Antibody recognition of a Treponema BrnT family toxin

A phenylalanine on a strand of this Treponema BrnT family toxin sat among the aromatic side chains of an antibody Fv. Around it, the site extended over neighbouring strands, acidic loops and a helical stretch bearing lysines. All structures and outcomes described here were computed, and none was measured.

Target sequence: MNIKKHGFSFEQISDVFDDPYFYEIFDENHSDIGHYRFFGLGCINGVSVVATIYTENDRIHLISARLASPKEKTIYEKYCRKING

Starting antibody: VH: QVQLQESGPGLVKPSETLSLTCTVSGYSITNGYFWGWIRQPPGKGLEWIGSISYSGYAFYNPSLKTRVTISVDTSKNQFSLKLSSVTAADTAVYYCARRDKYYEGDIFFPLDGFDIWGQGTMVTVSS VL: QSALTQPPSASGSPGQSVTISCTGTSSDVASMNRLSWYQQHPGKAPKLMIYEVSKRPSGVPDRFSGSKSGNTASLTVSGLQAEDEADYYCSSYLLLPRWVFGGGTKLTVL

Computed backbone of the complex, before any changes:
Amino acid sequence: MNIKKHGFSFEQISDVFDDPYFYEIFDENHSDIGHYRFFGLGCINGVSVVATIYTENDRIHLISARLASPKEKTIYEKYCRKING
Amino acid sequence: QVQLQESGPGLVKPSETLSLTCTVSGYSITNGYFWGWIRQPPGKGLEWIGSISYSGYAFYNPSLKTRVTISVDTSKNQFSLKLSSVTAADTAVYYCARRDKYYEGDIFFPLDGFDIWGQGTMVTVSS
Amino acid sequence: QSALTQPPSASGSPGQSVTISCTGTSSDVASMNRLSWYQQHPGKAPKLMIYEVSKRPSGVPDRFSGSKSGNTASLTVSGLQAEDEADYYCSSYLLLPRWVFGGGTKLTVL
Repeated sequence: MNIKKHGFSFEQISDVFDDPYFYEIFDENHSDIGHYRFFGLGCINGVSVVATIYTENDRIHLISARLASPKEKTIYEKYCRKING
Repeated sequence: QVQLQESGPGLVKPSETLSLTCTVSGYSITNGYFWGWIRQPPGKGLEWIGSISYSGYAFYNPSLKTRVTISVDTSKNQFSLKLSSVTAADTAVYYCARRDKYYEGDIFFPLDGFDIWGQGTMVTVSS
Repeated sequence: QSALTQPPSASGSPGQSVTISCTGTSSDVASMNRLSWYQQHPGKAPKLMIYEVSKRPSGVPDRFSGSKSGNTASLTVSGLQAEDEADYYCSSYLLLPRWVFGGGTKLTVL
């Protein structure tokens, strides 16, 4: 899903790392030695997004971002509730 | 029950490689999330060295990255640390530790800390 | 890029409450939600006392509690006992499996 279709730029999506409830999972299946990939769920201005993050030689790249599916949004909301109590 | 134990030489000469192994008992290393190495120079605080995933992907403290290798051997239920080109500044107690995950329903959540630690092993860098 | 600042020492009498602070930079507000506290007695390994700001692992007494406000986390030890005399470290998970520790606070029971 194209993030610009929903009114966000890649620059705006980088703000997802400021989300105190950013849910991060290391993506073992899509990682290689020296090329590490992470799956992330976050929220920007009340909109849940999925971010794909790639690290290479200690540099961080935001590969893509899309709107979270209803199922993914439910995972994120459970995580927020867990952190907040 | 779950126990981590560091092993390796307690004395290393300057410029040589420090080599340590952490043996995990009571728990399969492949069931963990990440496995870490942390050190503490005498009288000083804790410093994270690096950690490794259960399938062997390692992440390192940038200040040490050029000298550090962490590896895992699932058949022996062990993970290891090598620190090359040591100096007196590398004298410390070295700890291995587990970063576990927990479940809430069928969704797991990575722990944001290290829940089980080894007892530590002192490594002195001296001629 | 983070420094976690702790006071070097704290003290209290038996039965009192003591609060140890852990302050990140203003850019660290988000990472302060991923904060742990460790207790370390002399010559022993650190023990996880608090994770996710305020949660206790099984076996940790409820007189140990954690909280935060903004970029400052706090560990409160109530009903202070002699065995609580130890060093206490905060630690923050910086995402992309990176960690930082505070400098530690030596807690003395008077």

Antibody residues are marked VH or VL and numbered sequentially along each chain; unmarked residues, such as that phenylalanine, Phe26, belong to the target. Each trial was compared with the parent, the best design up to that point.

The first trial changed VH Glu104, in CDR-H3, to Asp. The glutamate had only grazed Lys82. Predicted binding was unchanged. The shorter acid grazed Lys78 instead, apparently trading one marginal contact for another, and was not kept.

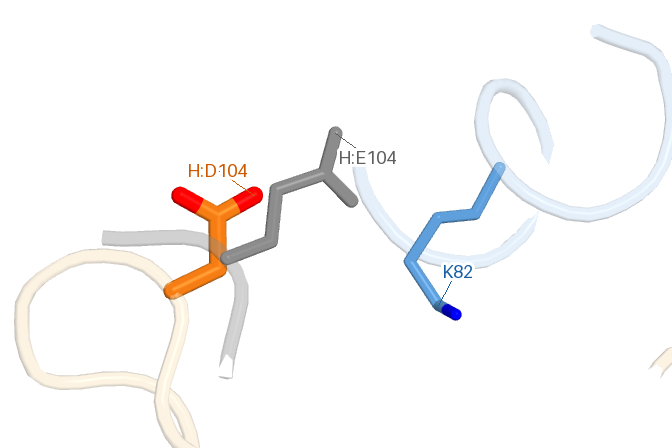
VH Glu104 to Asp near Lys82, with the old side chain gray, the new one orange and target residues blue. The close-ups each come from a single predicted structure, whose polar contacts are dashed; the discussion ignores those that don't recur across predictions.

Trial 2 combined VH Tyr54 to Val, VH Phe59 to Tyr and VL Lys55 to Tyr. The old residues had, respectively, rested on Glu28, contacted Phe26, Tyr36 and Phe38, and hydrogen-bonded to the Lys82 backbone. The model found binding about as likely as before, so the parent stayed. VH Val54 lost contact and VH Tyr59 held only Tyr36, while VL Tyr55 kept the hydrogen bond and added packing on Lys82. Gains and losses may have cancelled.

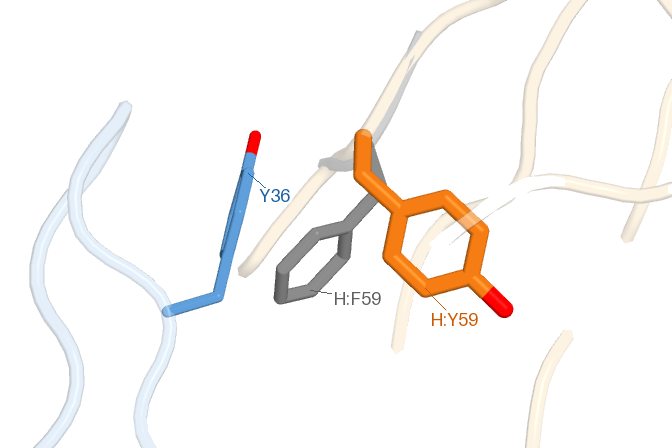
VH Phe59 to Tyr beside Tyr36, with the old binder laid onto the new pose.

In trial 3, VL Val29, a CDR-L1 residue without steady target contact, became Leu. This left predicted binding where it was. The leucine just reached Pro20, probably too lightly to matter, and was not retained.

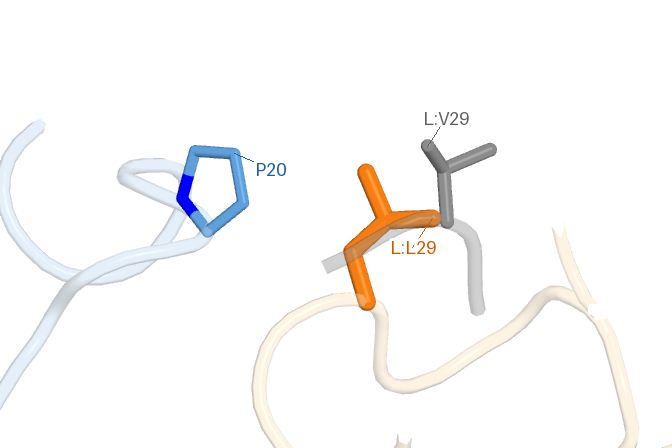
VL Val29 to Leu near Pro20.

Trial 4 made two CDR-L3 mutations, VL Tyr93 to Glu and VL Pro97 to Asn. The tyrosine had hydrogen-bonded to Glu24, and the proline had lain against Phe38. Predicted binding held level, and the parent remained. VL Asn97 still met Phe38, while VL Glu93 put a like charge near Glu24. A new hydrogen bond from VL Arg34 to the Phe22 backbone may have offset the repulsion.

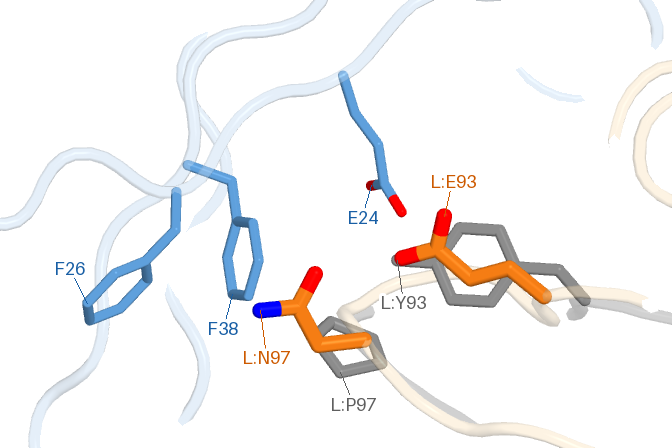
VL Tyr93 to Glu and VL Pro97 to Asn, with Glu24, Phe26 and Phe38.

Trial 5 brought together VH Ser53 to His, VL Ala30 to Arg and VL Tyr93 to Glu. The serine had touched Phe26 and hydrogen-bonded to Glu28, the alanine had touched Pro20, and the tyrosine had bonded to Glu24. Predicted binding was stronger, and this design became the parent. VH His53 packed against Phe26 and Glu28, and VL Arg30 lay along Pro20 and Phe22. Both VL Arg30 and VL Arg34 formed salt bridges with Glu24, plausibly outweighing the nearby negative charge of VL Glu93. No single mutation could be credited.

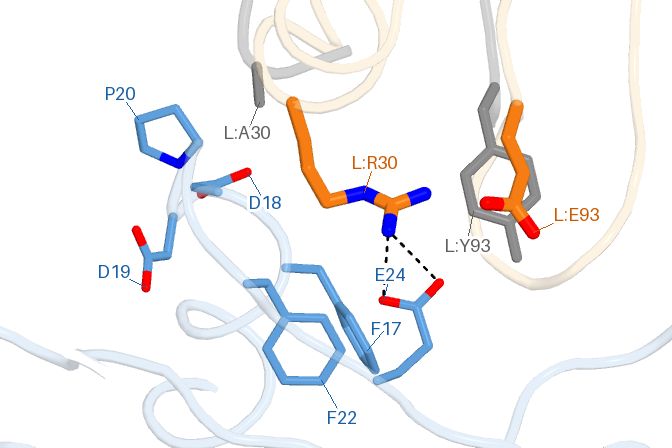
VL Ala30 to Arg and VL Tyr93 to Glu, near Pro20, Phe22 and Glu24.

Trial 6 changed VH Pro110 to Gly and VL Pro97 to Asp. These prolines had rested on Tyr23 and Phe38, respectively. The variant was less likely to bind, by the model, and was dropped. The glycine made a backbone hydrogen bond to Tyr23, but the aspartate left Phe38 and brushed Glu24. Lost packing, looser loops or another acid near Glu24 could each have contributed.

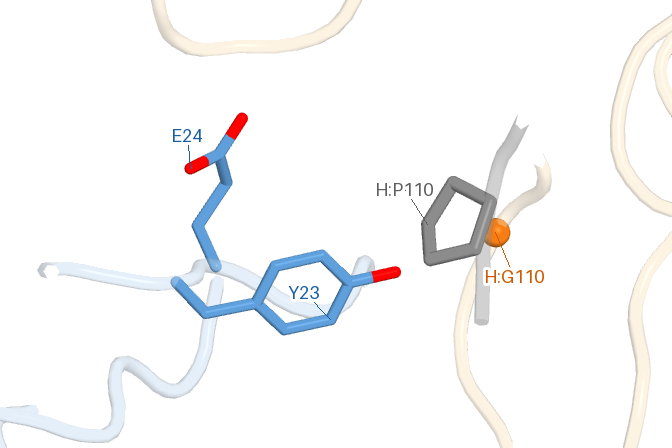
VH Pro110 to Gly, with Tyr23 and Glu24.

Trial 7 altered CDR-H1 with VH Tyr33 to Arg and VH Phe34 to Tyr. Both original rings had packed against Phe26, and the tyrosine had also hydrogen-bonded to its backbone. Predicted binding weakened, and the pair was discarded. Each replacement only skimmed Phe26, suggesting that the original rings had fitted it more closely.

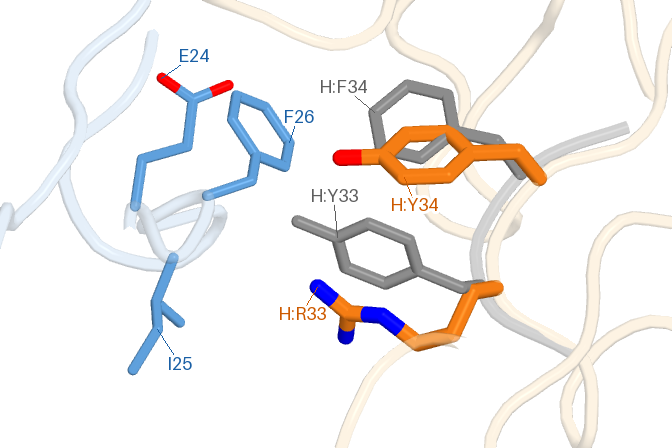
VH Tyr33 to Arg and VH Phe34 to Tyr, beside Glu24, Ile25 and Phe26.

In trial 8, VL Arg34 became Phe. The arginine had supplied a hydrogen bond to the Phe22 backbone and a salt bridge to Glu24. Predicted binding was far weaker, and the arginine stayed. The model could not place the variant reliably. A phenyl ring can make neither interaction, and its introduction probably left the acids around Glu24 poorly compensated.

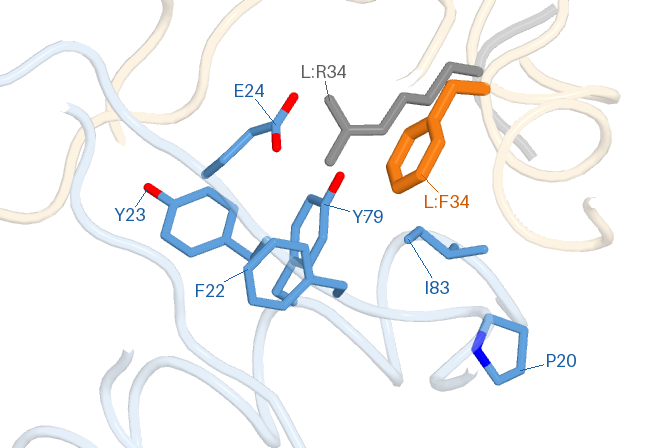
VL Arg34 to Phe, with Phe22, Tyr23 and Glu24 among the surrounding residues.

Trial 9 changed VH Phe109 to Gly in CDR-H3, where the ring had contacted Tyr23, Tyr79 and Lys82. By the model, binding became less likely, so the parent stood. Glycine kept only a faint contact with Tyr23, and VH Tyr102 lost its hydrogen bond to Lys82. The ring had probably filled the space between strand and helix.

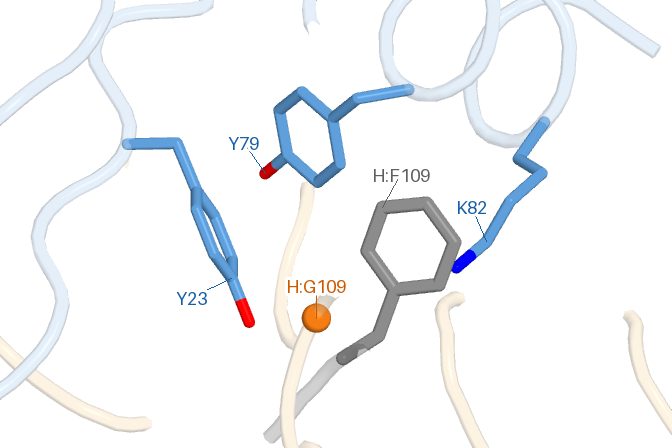
VH Phe109 to Gly, with Tyr23, Tyr79 and Lys82.

Trial 10 combined VH Phe34 to Tyr, VH Tyr57 to Lys and VH Pro110 to Tyr. The phenylalanine had touched Phe26, and the proline Tyr23. VH Tyr57 had spread across Phe26, Glu28, Ser31, Asp32, Ile33 and Tyr36, hydrogen-bonding to the Ser31 backbone. Predicted binding fell sharply, and the set was rejected. No dependable pose emerged. Losing the broad tyrosine contact was a plausible cause, though the other mutations may have contributed.

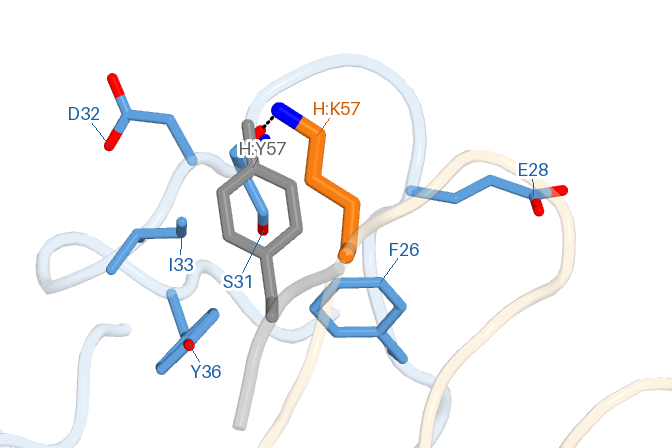
VH Tyr57 to Lys, with Phe26, Tyr36 and the loop residues between them.

Trial 11 made VH His53 to Leu, VL Arg30 to Gly and VL Met32 to Phe. The histidine had contacted Phe26 and Glu28, the arginine had reached Pro20, Phe22 and Glu24, and the methionine had no steady partner. This design was much less likely to bind, by the model, and was set aside. Its position on the target was uncertain. Removing the arginine's packing and charge may have mattered, but the effects could not be separated.

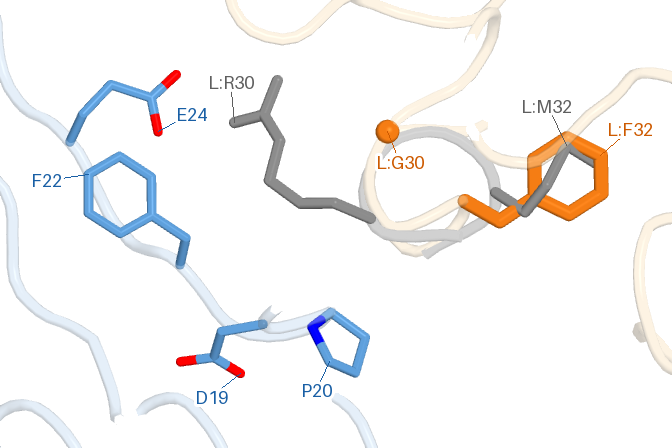
VL Arg30 to Gly and VL Met32 to Phe near Pro20, Phe22 and Glu24, with the variant laid onto the parent's pose.

In trial 12, VH Asp112, a CDR-H3 residue in faint contact with Tyr79, became His. Predicted binding strengthened, giving a new parent. The histidine hydrogen-bonded to Tyr79, probably because its ring offered better reach and geometry than the short carboxylate.

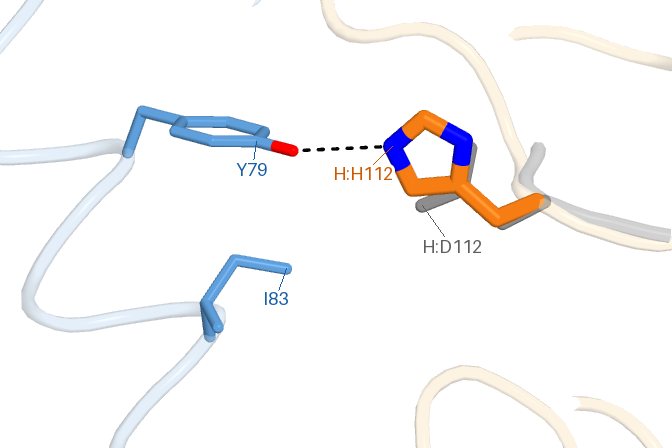
VH Asp112 to His, with Tyr79 and Ile83.

Trial 13 paired VH Ser55 to Asn with VH Phe109 to Thr. The serine had touched Glu28, and the phenylalanine Tyr23, Lys78, Tyr79 and Lys82. Weaker binding was predicted, and neither mutation was kept. The asparagine hardly met Glu28, and the threonine held only Lys82. As with glycine, a smaller residue seemed unable to replace the ring, although here it was not tested alone.

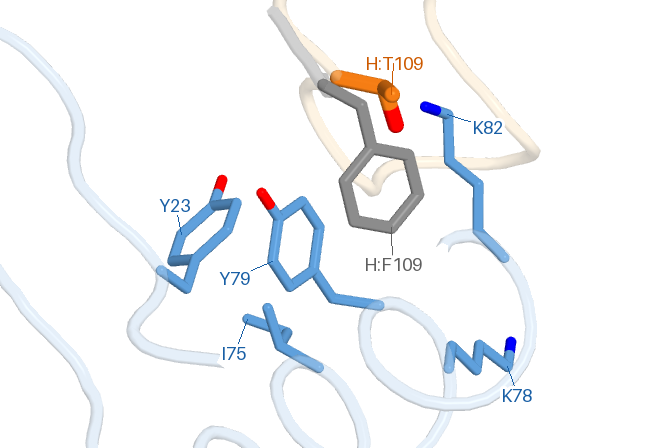
VH Phe109 to Thr, with Tyr23, Lys78, Tyr79 and Lys82.

Trial 14 returned to VH Glu104 to Asp, in a parent whose glutamate had no steady target contact. The prediction for binding barely moved, and the mutation was not adopted. The aspartate did form a salt bridge with Lys78, but such pairs can yield little when they compete with water.

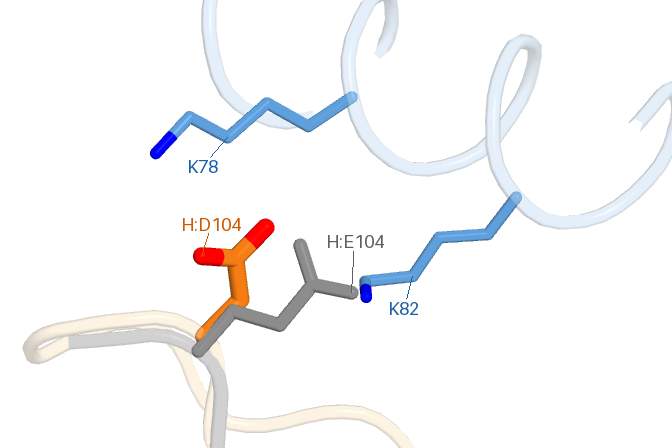
VH Glu104 to Asp, with Lys78 and Lys82.

Trial 15 changed VH Phe108, which had rested on Ile25, to Met. Binding was predicted to be much the same, so the parent was retained. Methionine kept the Ile25 contact and made a backbone hydrogen bond to Tyr23. Either hydrophobic side chain apparently served here.

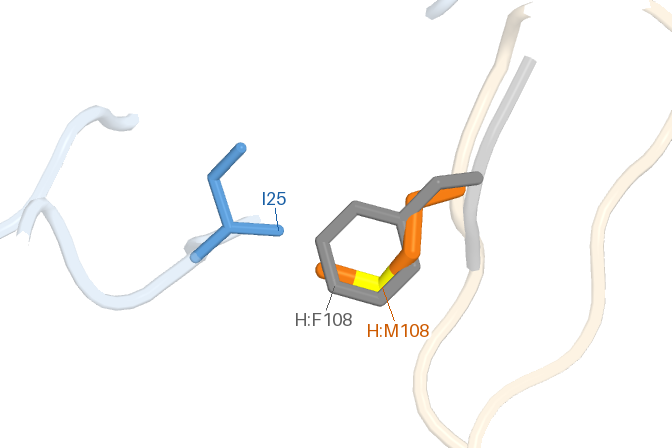
VH Phe108 to Met beside Ile25.

Trial 16 combined VH Tyr102 to Glu with VH Glu104 to Asp. The tyrosine had packed against Lys82 and hydrogen-bonded to it, while the glutamate had no steady partner. The model rated binding more likely, and both mutations were kept. VH Glu102 formed a salt bridge with Lys82 and VH Asp104 with Lys78, each also packing against its lysine. Since the aspartate alone had made no difference, the gain probably came from the new glutamate or from the two acids together.

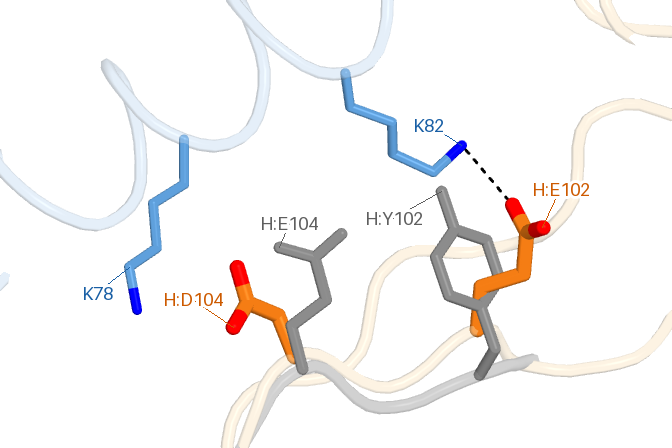
VH Tyr102 to Glu and VH Glu104 to Asp, with Lys78 and Lys82.

That design was the best overall, carrying VH His53, VH Glu102, VH Asp104, VH His112, VL Arg30 and VL Glu93. Its predicted binding was far stronger than that of the starting antibody, though confidence in the modelled interface was only moderate.

Final antibody: VH: QVQLQESGPGLVKPSETLSLTCTVSGYSITNGYFWGWIRQPPGKGLEWIGSIHYSGYAFYNPSLKTRVTISVDTSKNQFSLKLSSVTAADTAVYYCARRDKEYDGDIFFPLHGFDIWGQGTMVTVSS VL: QSALTQPPSASGSPGQSVTISCTGTSSDVRSMNRLSWYQQHPGKAPKLMIYEVSKRPSGVPDRFSGSKSGNTASLTVSGLQAEDEADYYCSSELLLPRWVFGGGTKLTVL

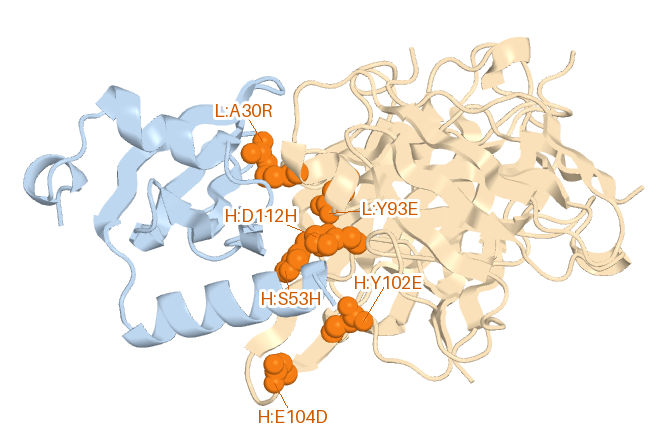
The whole final complex, with the target pale blue, the antibody pale orange and the side chains that differ from the start as orange spheres.

Against this target, the predictions favored aromatic packing flanked by matched charges. Around Phe26, they favored keeping VH Tyr33, VH Phe34 and VH Tyr57, though these were changed only in groups. VH Phe109 supplied a large ring between Tyr23 and the helix, while VH position 108 accepted Phe or Met. VL Leu95 and VL Leu96, never varied, covered the hydrophobic surface around Ile60.

Among polar contacts, the predictions favored VL Arg34 at Glu24 and the Phe22 backbone, VH His112 at Tyr79, and acids at VH positions 102 and 104 facing Lys82 and Lys78. VL Arg30 ended up on Pro20, Phe22 and the Phe17 backbone, without its earlier salt bridge. The changes the model most clearly disfavored were replacing VL Arg34 with a nonpolar ring, shrinking VH Phe109, and combinations that removed VH Tyr57 or VL Arg30.